Target, sporulation initiation phosphotransferase F: MKKAKLLIIDDEQELVTTLAERLNLRGYDANGVTSFSEAITFIKQIPDVIILDIGLQDTDGLEVLKRIKEINPSIQVIMLSGYGDNERINKSLQNGAFDYLIKPVDIEELVSKINSAKLKKEEME

Starting nanobody: QLQLVESGGGLVQAGGSMRLSCAASRNIDDYIMGWHRQAPGKQRELVAKIFGLSINYADSVKGRFTISRDNTKNTVYLQMNSLKVEDTAVYYCAATDVLTFDKYWGQGTQVTVSS

This is the structural model for those sequences.
């Protein structure tokens, strides 16, 4: 069975590195990047789930979500929010995000949402 | 900045086939490339799009049309098979820069399917 392919997009380098390492230890194929520009190479290969920070410095995370969905609507997106922002979270869900998490990331909660998102992607295929 | 030139349109009998080409003026690796069409009196609609390994089709053309690209020639193709009269439209090549989301359009090529 092929490992679920994950892409983490967050401008905090230590977060993306640490989270990718922890997900890889759990049997995923995870990569972390700190910008949408760096993400493009991985998106071309159609990741199963993207974990996307809503508060990217150089690019609005909501805009990045819309671009990902325009590229391939089957890619599932889980938003990360640093501090509760119900308006931006609601807009993300309206624009096709699968779910969201509030930082700091609880790895067990994230894994549960990743597995649910992967099941949804498989139903769409 | 990015120039798109469509070719290959014309008149074809229903049930026939036609291949459209879209030549781009520069490398298209980081563009979402697509074909749209606009029939008289209707809104322009997406037909097919391609980026990396991702390919999407409108429901009305699935199984009949195939989008492909040749990055070495900076060219995108639309192979149209089993053509129907309702496929009659002006077909436009479109490109979206994946980093800026700037959009570029060709001038269009007429496809006419006669019964």
């Amino acid at each position: 069975m092929k490992k679920a392919k994950l892409l983490i997009i967050d401008d905090e380098q230590e977060l993306v590195t640490t989270l990718a390492e922890r997900l890889n230890l759990r049997g995923y194929d995870a990569n972390g990047v700190t910008s949408f520009s760096e993400a493009i190479t991985f998106i071309k290969q159609i990741p199963d789930v993207i974990i996307l920070d809503i508060g990217l410095q150089d690019t609005d995370g909501l805009e990045v979500l819309k671009r990902i969905k325009e590229i391939n609507p089957s890619i599932q997106v889980i938003m990360l929010s640093g501090y509760g922002d119900n308006e931006r979270i609601n807009k993300s869900l309206q624009n096709g995000a699968f779910d969201y998490l509030i930082k700091p990331v609880d790895i067990e909660e994230l894994v549960s949402k990743i597995n649910s998102a992967k099941l949804k992607k498989e139903e769409m295929e | 900045q990015l120039q798109l030139v469509e070719s290959g349109g014309g008149l074809v009998q229903a049930g026939g086939s036609m291949r459209l080409s879209c030549a781009a003026s520069r490398n298209i690796d980081d563009y979402i490339m697509g074909w749209h069409r606009q029939a008289p009196g209707k809104q322009r609609e997406l037909v097919a799009k391609i980026f990396g390994l991702s390919i999407n089709y409108a429901d009305s053309v699935k199984g009949r049309f195939t989008i492909s690209r040749d990055n070495t020639k900076n060219t995108v193709y639309l192979q149209m098979n089993s053509l129907k009269v309702e496929d009659t439209a002006v077909y436009y090549c479109a490109a979206t820069d994946v980093l800026t989301f700037d959009k570029y359009w060709g001038q269009g090529t007429q496809v006419t399917v006669s019964s």

The site comprises the target's helical residues F36, S37, I40, I43, K44, Q45, R67, E70 and I71, and its loop residues I46, N72, P73 and I75. All three of the binder's CDR loops reach it. Numbering is sequential along each chain and follows no antibody scheme. All structures and outcomes here are computed, not measured, with each substitution judged by how a model rates the predicted interface.

Problem: Binder N56, in CDR2, grazes target I71, N72 and P73. What does N56I do?

Solution: Predicted affinity increases, and the mutant becomes the incumbent, the best design so far. I56 still only brushes those residues, but elsewhere binder D29 gains a backbone hydrogen bond to target K44, and binder L99 meets target F36. A nonpolar side chain may suit the neighboring isoleucine and proline.

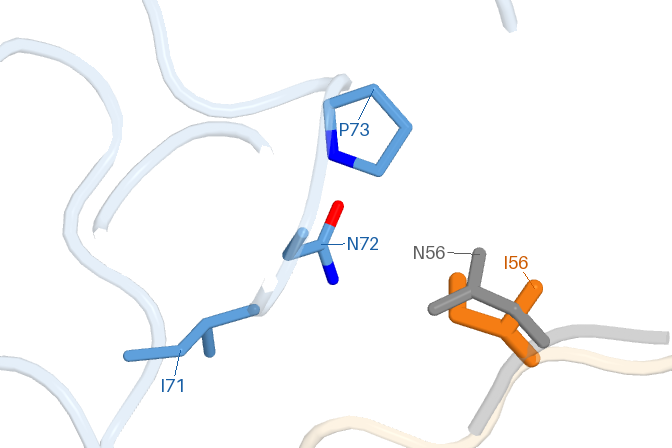
N56I beside target I71, N72 and P73, with the old side chain gray, the new one orange and target residues blue. The close-ups each come from a single predicted structure, whose polar contacts are dashed; the description keeps to bonds found in a majority of the models.

Problem: Binder F51, in CDR2, rests against target I40, K44 and I71. How does F51Y fare?

Solution: Predicted binding is weaker, so F51 stays. Tyrosine keeps K44 and I71 but loses I40, and both contacts just gained disappear. Its hydroxyl probably fits poorly among these nonpolar groups.

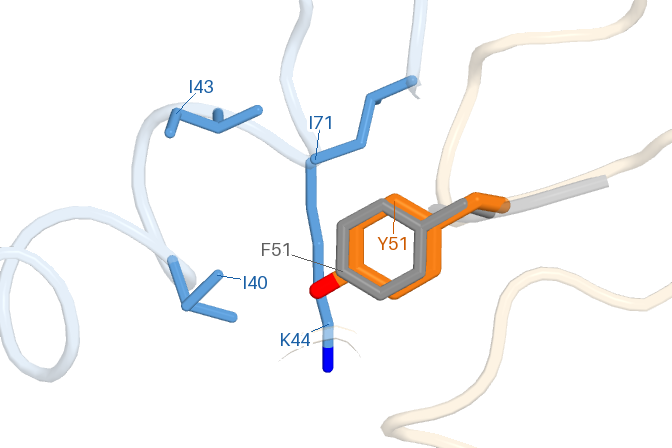
F51Y with target I40, I43, K44 and I71.

Problem: Binder T100, in CDR3, lies at the fringe of target R67. What follows from T100D?

Solution: The prediction is about the same, and T100 is retained. Aspartate forms no salt bridge with R67, perhaps being too peripheral, and binder L99 loses target F36.

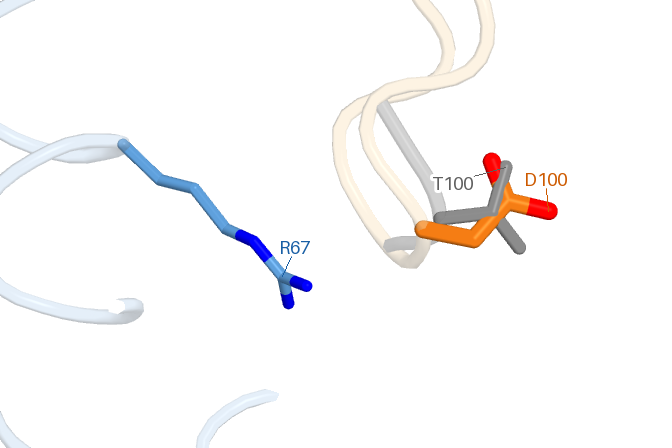
T100D beside target R67.

Problem: Binder D29, in CDR1, has a backbone hydrogen bond to target K44. What about D29Y?

Solution: It is a predicted loss, and D29 stays. Tyrosine keeps that bond, adds another and lies against K44, so the contacts do not explain the result. Removing a negative charge near the lysine may matter.

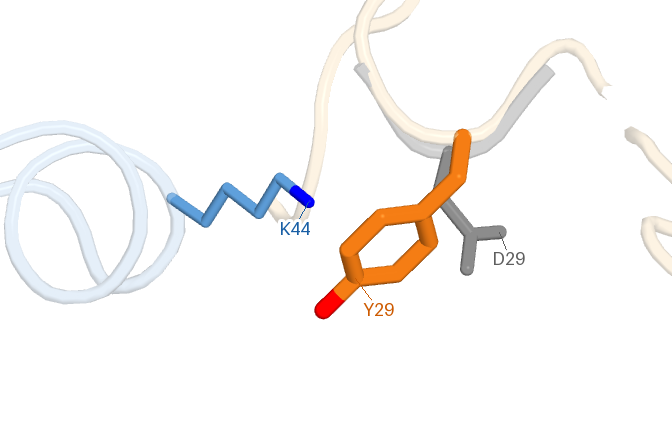
D29Y beside target K44.

Problem: Binder D30, in CDR1, forms a salt bridge with target K44. Binder S54, in CDR2, touches target I46 and N72 and hydrogen-bonds to N72 and the I71 backbone. What do D30S and S54N do together?

Solution: The pair is predicted to strengthen binding, and both enter the incumbent. S30 has no steady contact, while binder D29 takes over the K44 salt bridge. N54 touches target I71 and N72 and hydrogen-bonds to N72 and the I43 backbone, and binder I56 settles against N72. The longer amide may bridge the site better, though this mutant cannot apportion the credit.

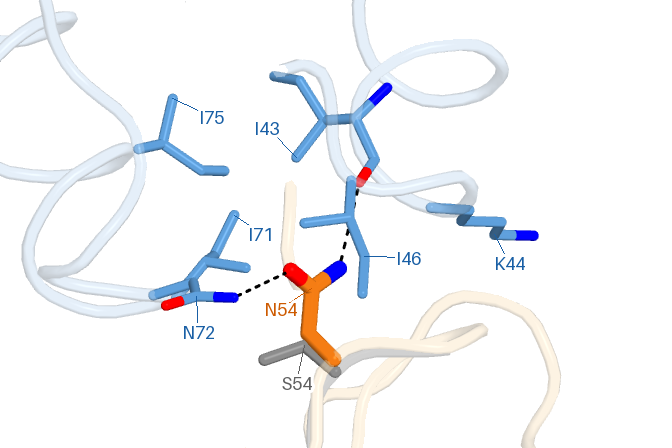
S54N among target I43, I46, I71 and N72.

Problem: Binder I32, in CDR1, leans on target I71, while binder N54 links target I43 and N72. What is the effect of I32F with N54H?

Solution: This mutant is far less likely to bind, by the model, and is set aside. It cannot be placed reliably on the target. Either ring might crowd the area around I71, but their effects cannot be separated.

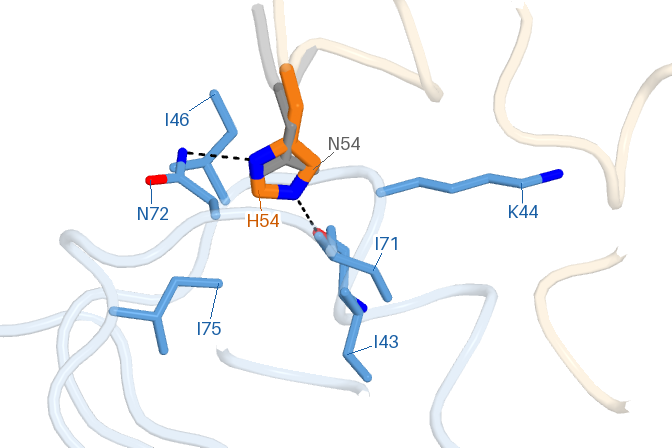
N54H among target I43, I46, I71 and N72.

Problem: Binder N54 hydrogen-bonds to target I43 and N72. What happens with N54W alone?

Solution: Predicted affinity decreases sharply, so N54 remains. No trustworthy pose emerges. The indole is probably too bulky and cannot reproduce the amide's hydrogen bonds.

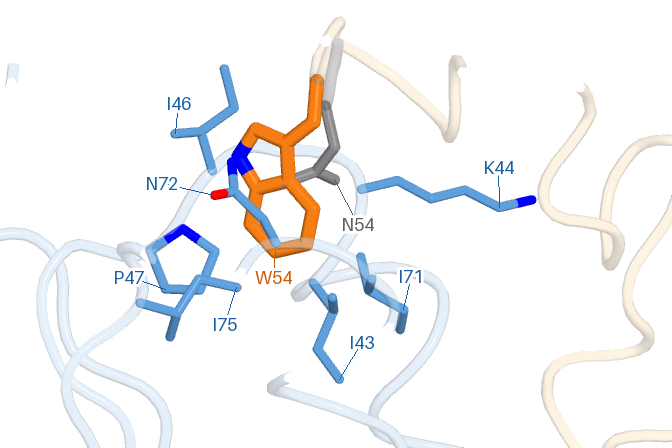
N54W among target I43, I46, P47, I71 and N72.

Problem: Binder K49, in CDR2, holds target E70 through a salt bridge and a hydrogen bond to its backbone. How does K49R compare?

Solution: It is predicted to weaken binding, and lysine stays. Arginine keeps the hydrogen bond but loses the salt bridge, and binder I56 slips from target N72. Since the charge is unchanged, its placement seems to matter.

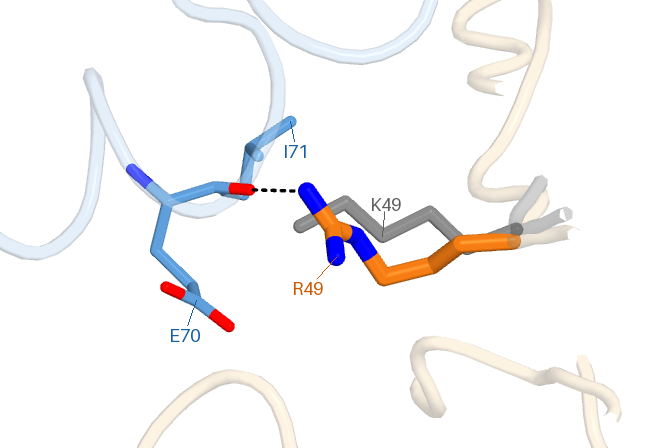
K49R beside target E70 and I71.

Problem: Binder N54 spans target I43, I71 and N72. What if N54S restores serine while S30 stays?

Solution: Predicted affinity decreases, and the incumbent stands. Serine again touches target I46 and bonds to N72 and the I71 backbone, but the I43 bond is gone, and binder I56 loses N72. This isolates a benefit of asparagine, plausibly its reach to I43.

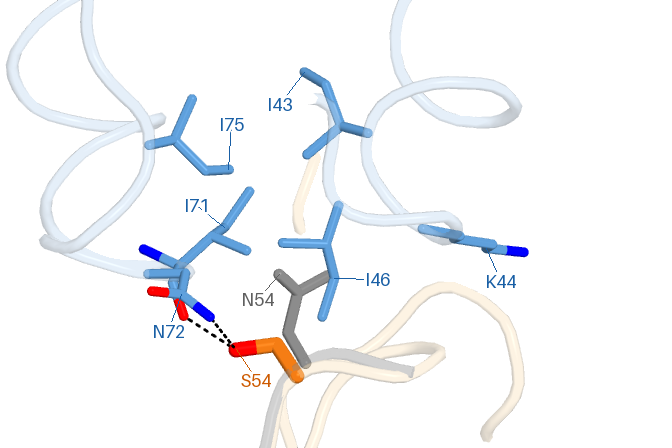
N54S among target I43, I46, I71 and N72.

Problem: Binder F51 sits against target I40, K44 and I71. What does F51W bring?

Solution: A large predicted loss follows, so F51 is kept. Tryptophan retains those partners and adds target I43, while binder N54 reaches target I46 and binder K103 pairs with target E70. Binder D29 loses its backbone bond to K44. These contacts hardly explain so large a drop, though with F51Y they suggest a space best fitted by a plain phenyl ring.

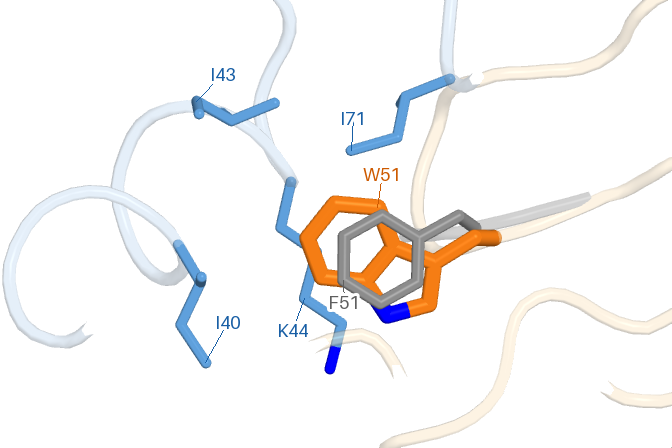
F51W with target I40, I43, K44 and I71.

Problem: Binder K49 engages both the side chain and the backbone of target E70. What comes of K49S?

Solution: Predicted binding is far weaker, and K49 stays. The model finds no dependable arrangement for the complex. Serine presumably lacks both the length and the charge to hold E70.

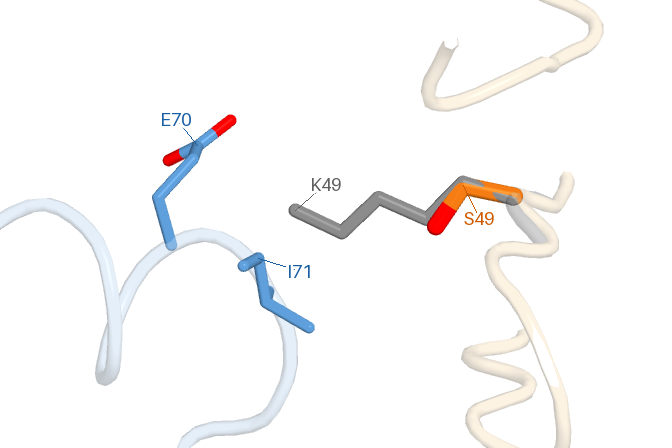
K49S, laid onto the incumbent's pose, beside target E70 and I71.

Problem: Binder D29 has a salt bridge and a backbone hydrogen bond with target K44, and binder F101, in CDR3, lies against target R67 and E70. How do D29V and F101D fare together?

Solution: By the model, the mutant is much less likely to bind, and neither substitution is kept. The binder docks differently, with V29 against target T59 and E63 and D101 paired with target K44. Losing the original charge pair, the aromatic ring or both could be responsible.

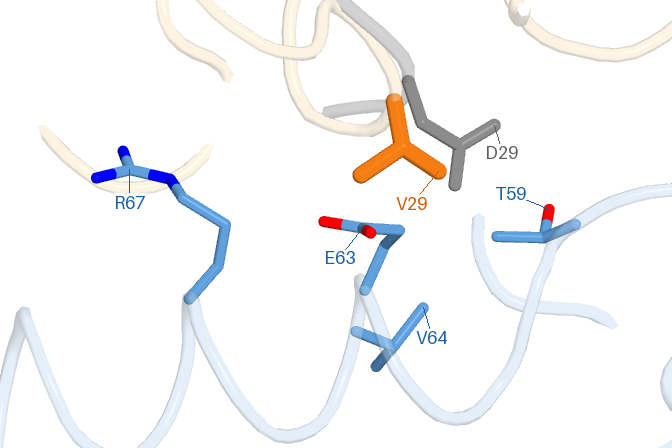
D29V near target T59, E63, V64 and R67, with the old binder laid onto the mutant's pose.

Problem: Binder F101 covers target R67 and E70. What does F101W do?

Solution: It gives a predicted gain and joins the incumbent. W101 keeps both partners, adds target I71 and hydrogen-bonds to E70. The salt bridge to E70 passes from binder K49 to binder K103, and binder L99 loses target I40. The indole probably helps by combining a broader surface with a hydrogen-bond donor.

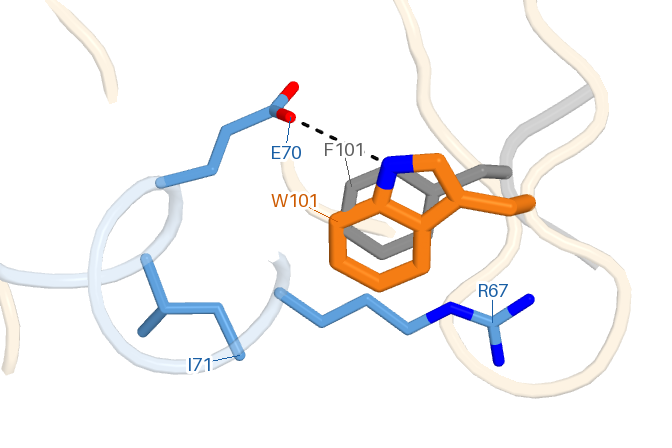
F101W with target R67, E70 and I71.

Problem: Binder G52, in CDR2, skims target K44, and binder K103, in CDR3, now pairs with target E70. What results from G52Q with K103N?

Solution: Predicted affinity decreases greatly, and both are discarded. The pose is too uncertain to read. A side chain at 52 might crowd or strain the loop, and asparagine cannot form a salt bridge, but neither cause is isolated.

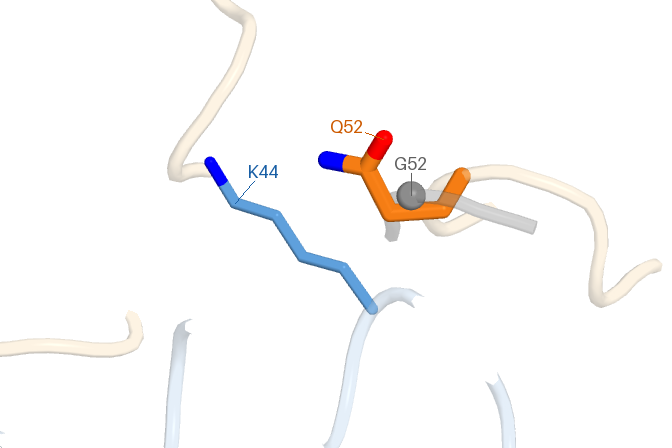
G52Q beside target K44.

Problem: Binder N54 still touches target I71 and hydrogen-bonds to target I43 and N72. How about N54M?

Solution: The predicted loss is large, and N54 stays. Methionine touches target I46, I71 and N72 but makes neither hydrogen bond. Binder L53 also loses target I46, and binder I56 loses target P73. Despite the surrounding isoleucines, this position appears to need a compact polar group.

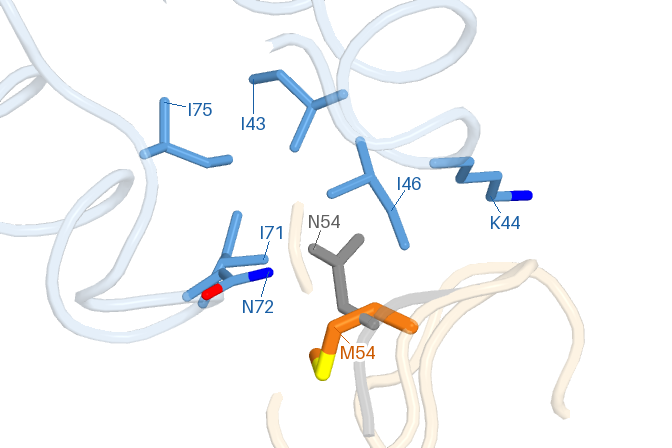
N54M among target I43, I46, I71 and N72.

Problem: Binder L53, in CDR2, shares a backbone-to-backbone hydrogen bond with target K44 and rests on target Q45 and I46. What does L53E change?

Solution: Predicted binding is essentially unchanged, and L53 is retained. Glutamate makes the same contacts, probably because the backbone bond does not depend on the side chain.

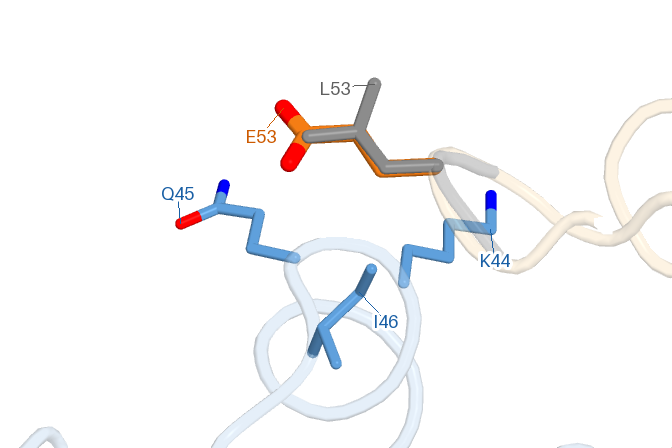
L53E beside target K44, Q45 and I46.

The best design overall carries D30S, S54N, N56I and F101W. Its predicted binding is far stronger than that of the start, and its interface is modelled with confidence.

Final sequence: QLQLVESGGGLVQAGGSMRLSCAASRNIDSYIMGWHRQAPGKQRELVAKIFGLNIIYADSVKGRFTISRDNTKNTVYLQMNSLKVEDTAVYYCAATDVLTWDKYWGQGTQVTVSS

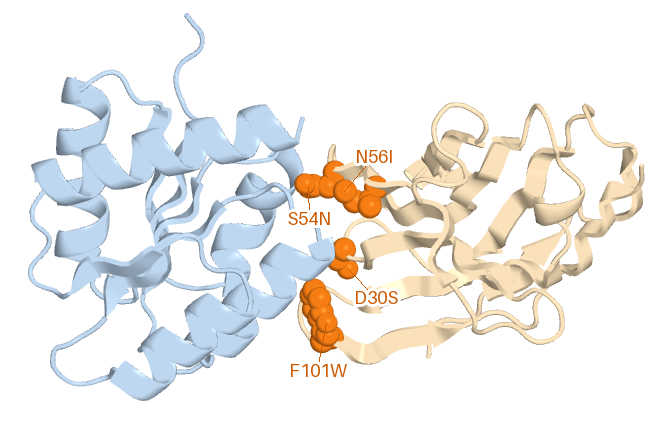
The final complex, with the target pale blue, the binder pale orange and side chains that differ from the start as orange spheres.

The predictions favor a binder that covers target I40 and I71 with nonpolar side chains, here I32, F51 and V98, with I56 against target N72 and P73. They favor asparagine at binder position 54 to link target N72 with the I43 backbone, and tryptophan at 101 to cover target R67, E70 and I71. Complementary charges flank this core: binder D29 faces target K44, while binder K49 and K103 engage the backbone and side chain of target E70, respectively. Binder positions 53 and 100 each tolerate an acidic residue.

The predictions disfavor enlarging F51, replacing K49 even with arginine, exchanging D29 for tyrosine, and putting a shorter, bulkier or nonpolar residue at 54. On this target, fit and well-placed polar groups appear to count for more than added contacts.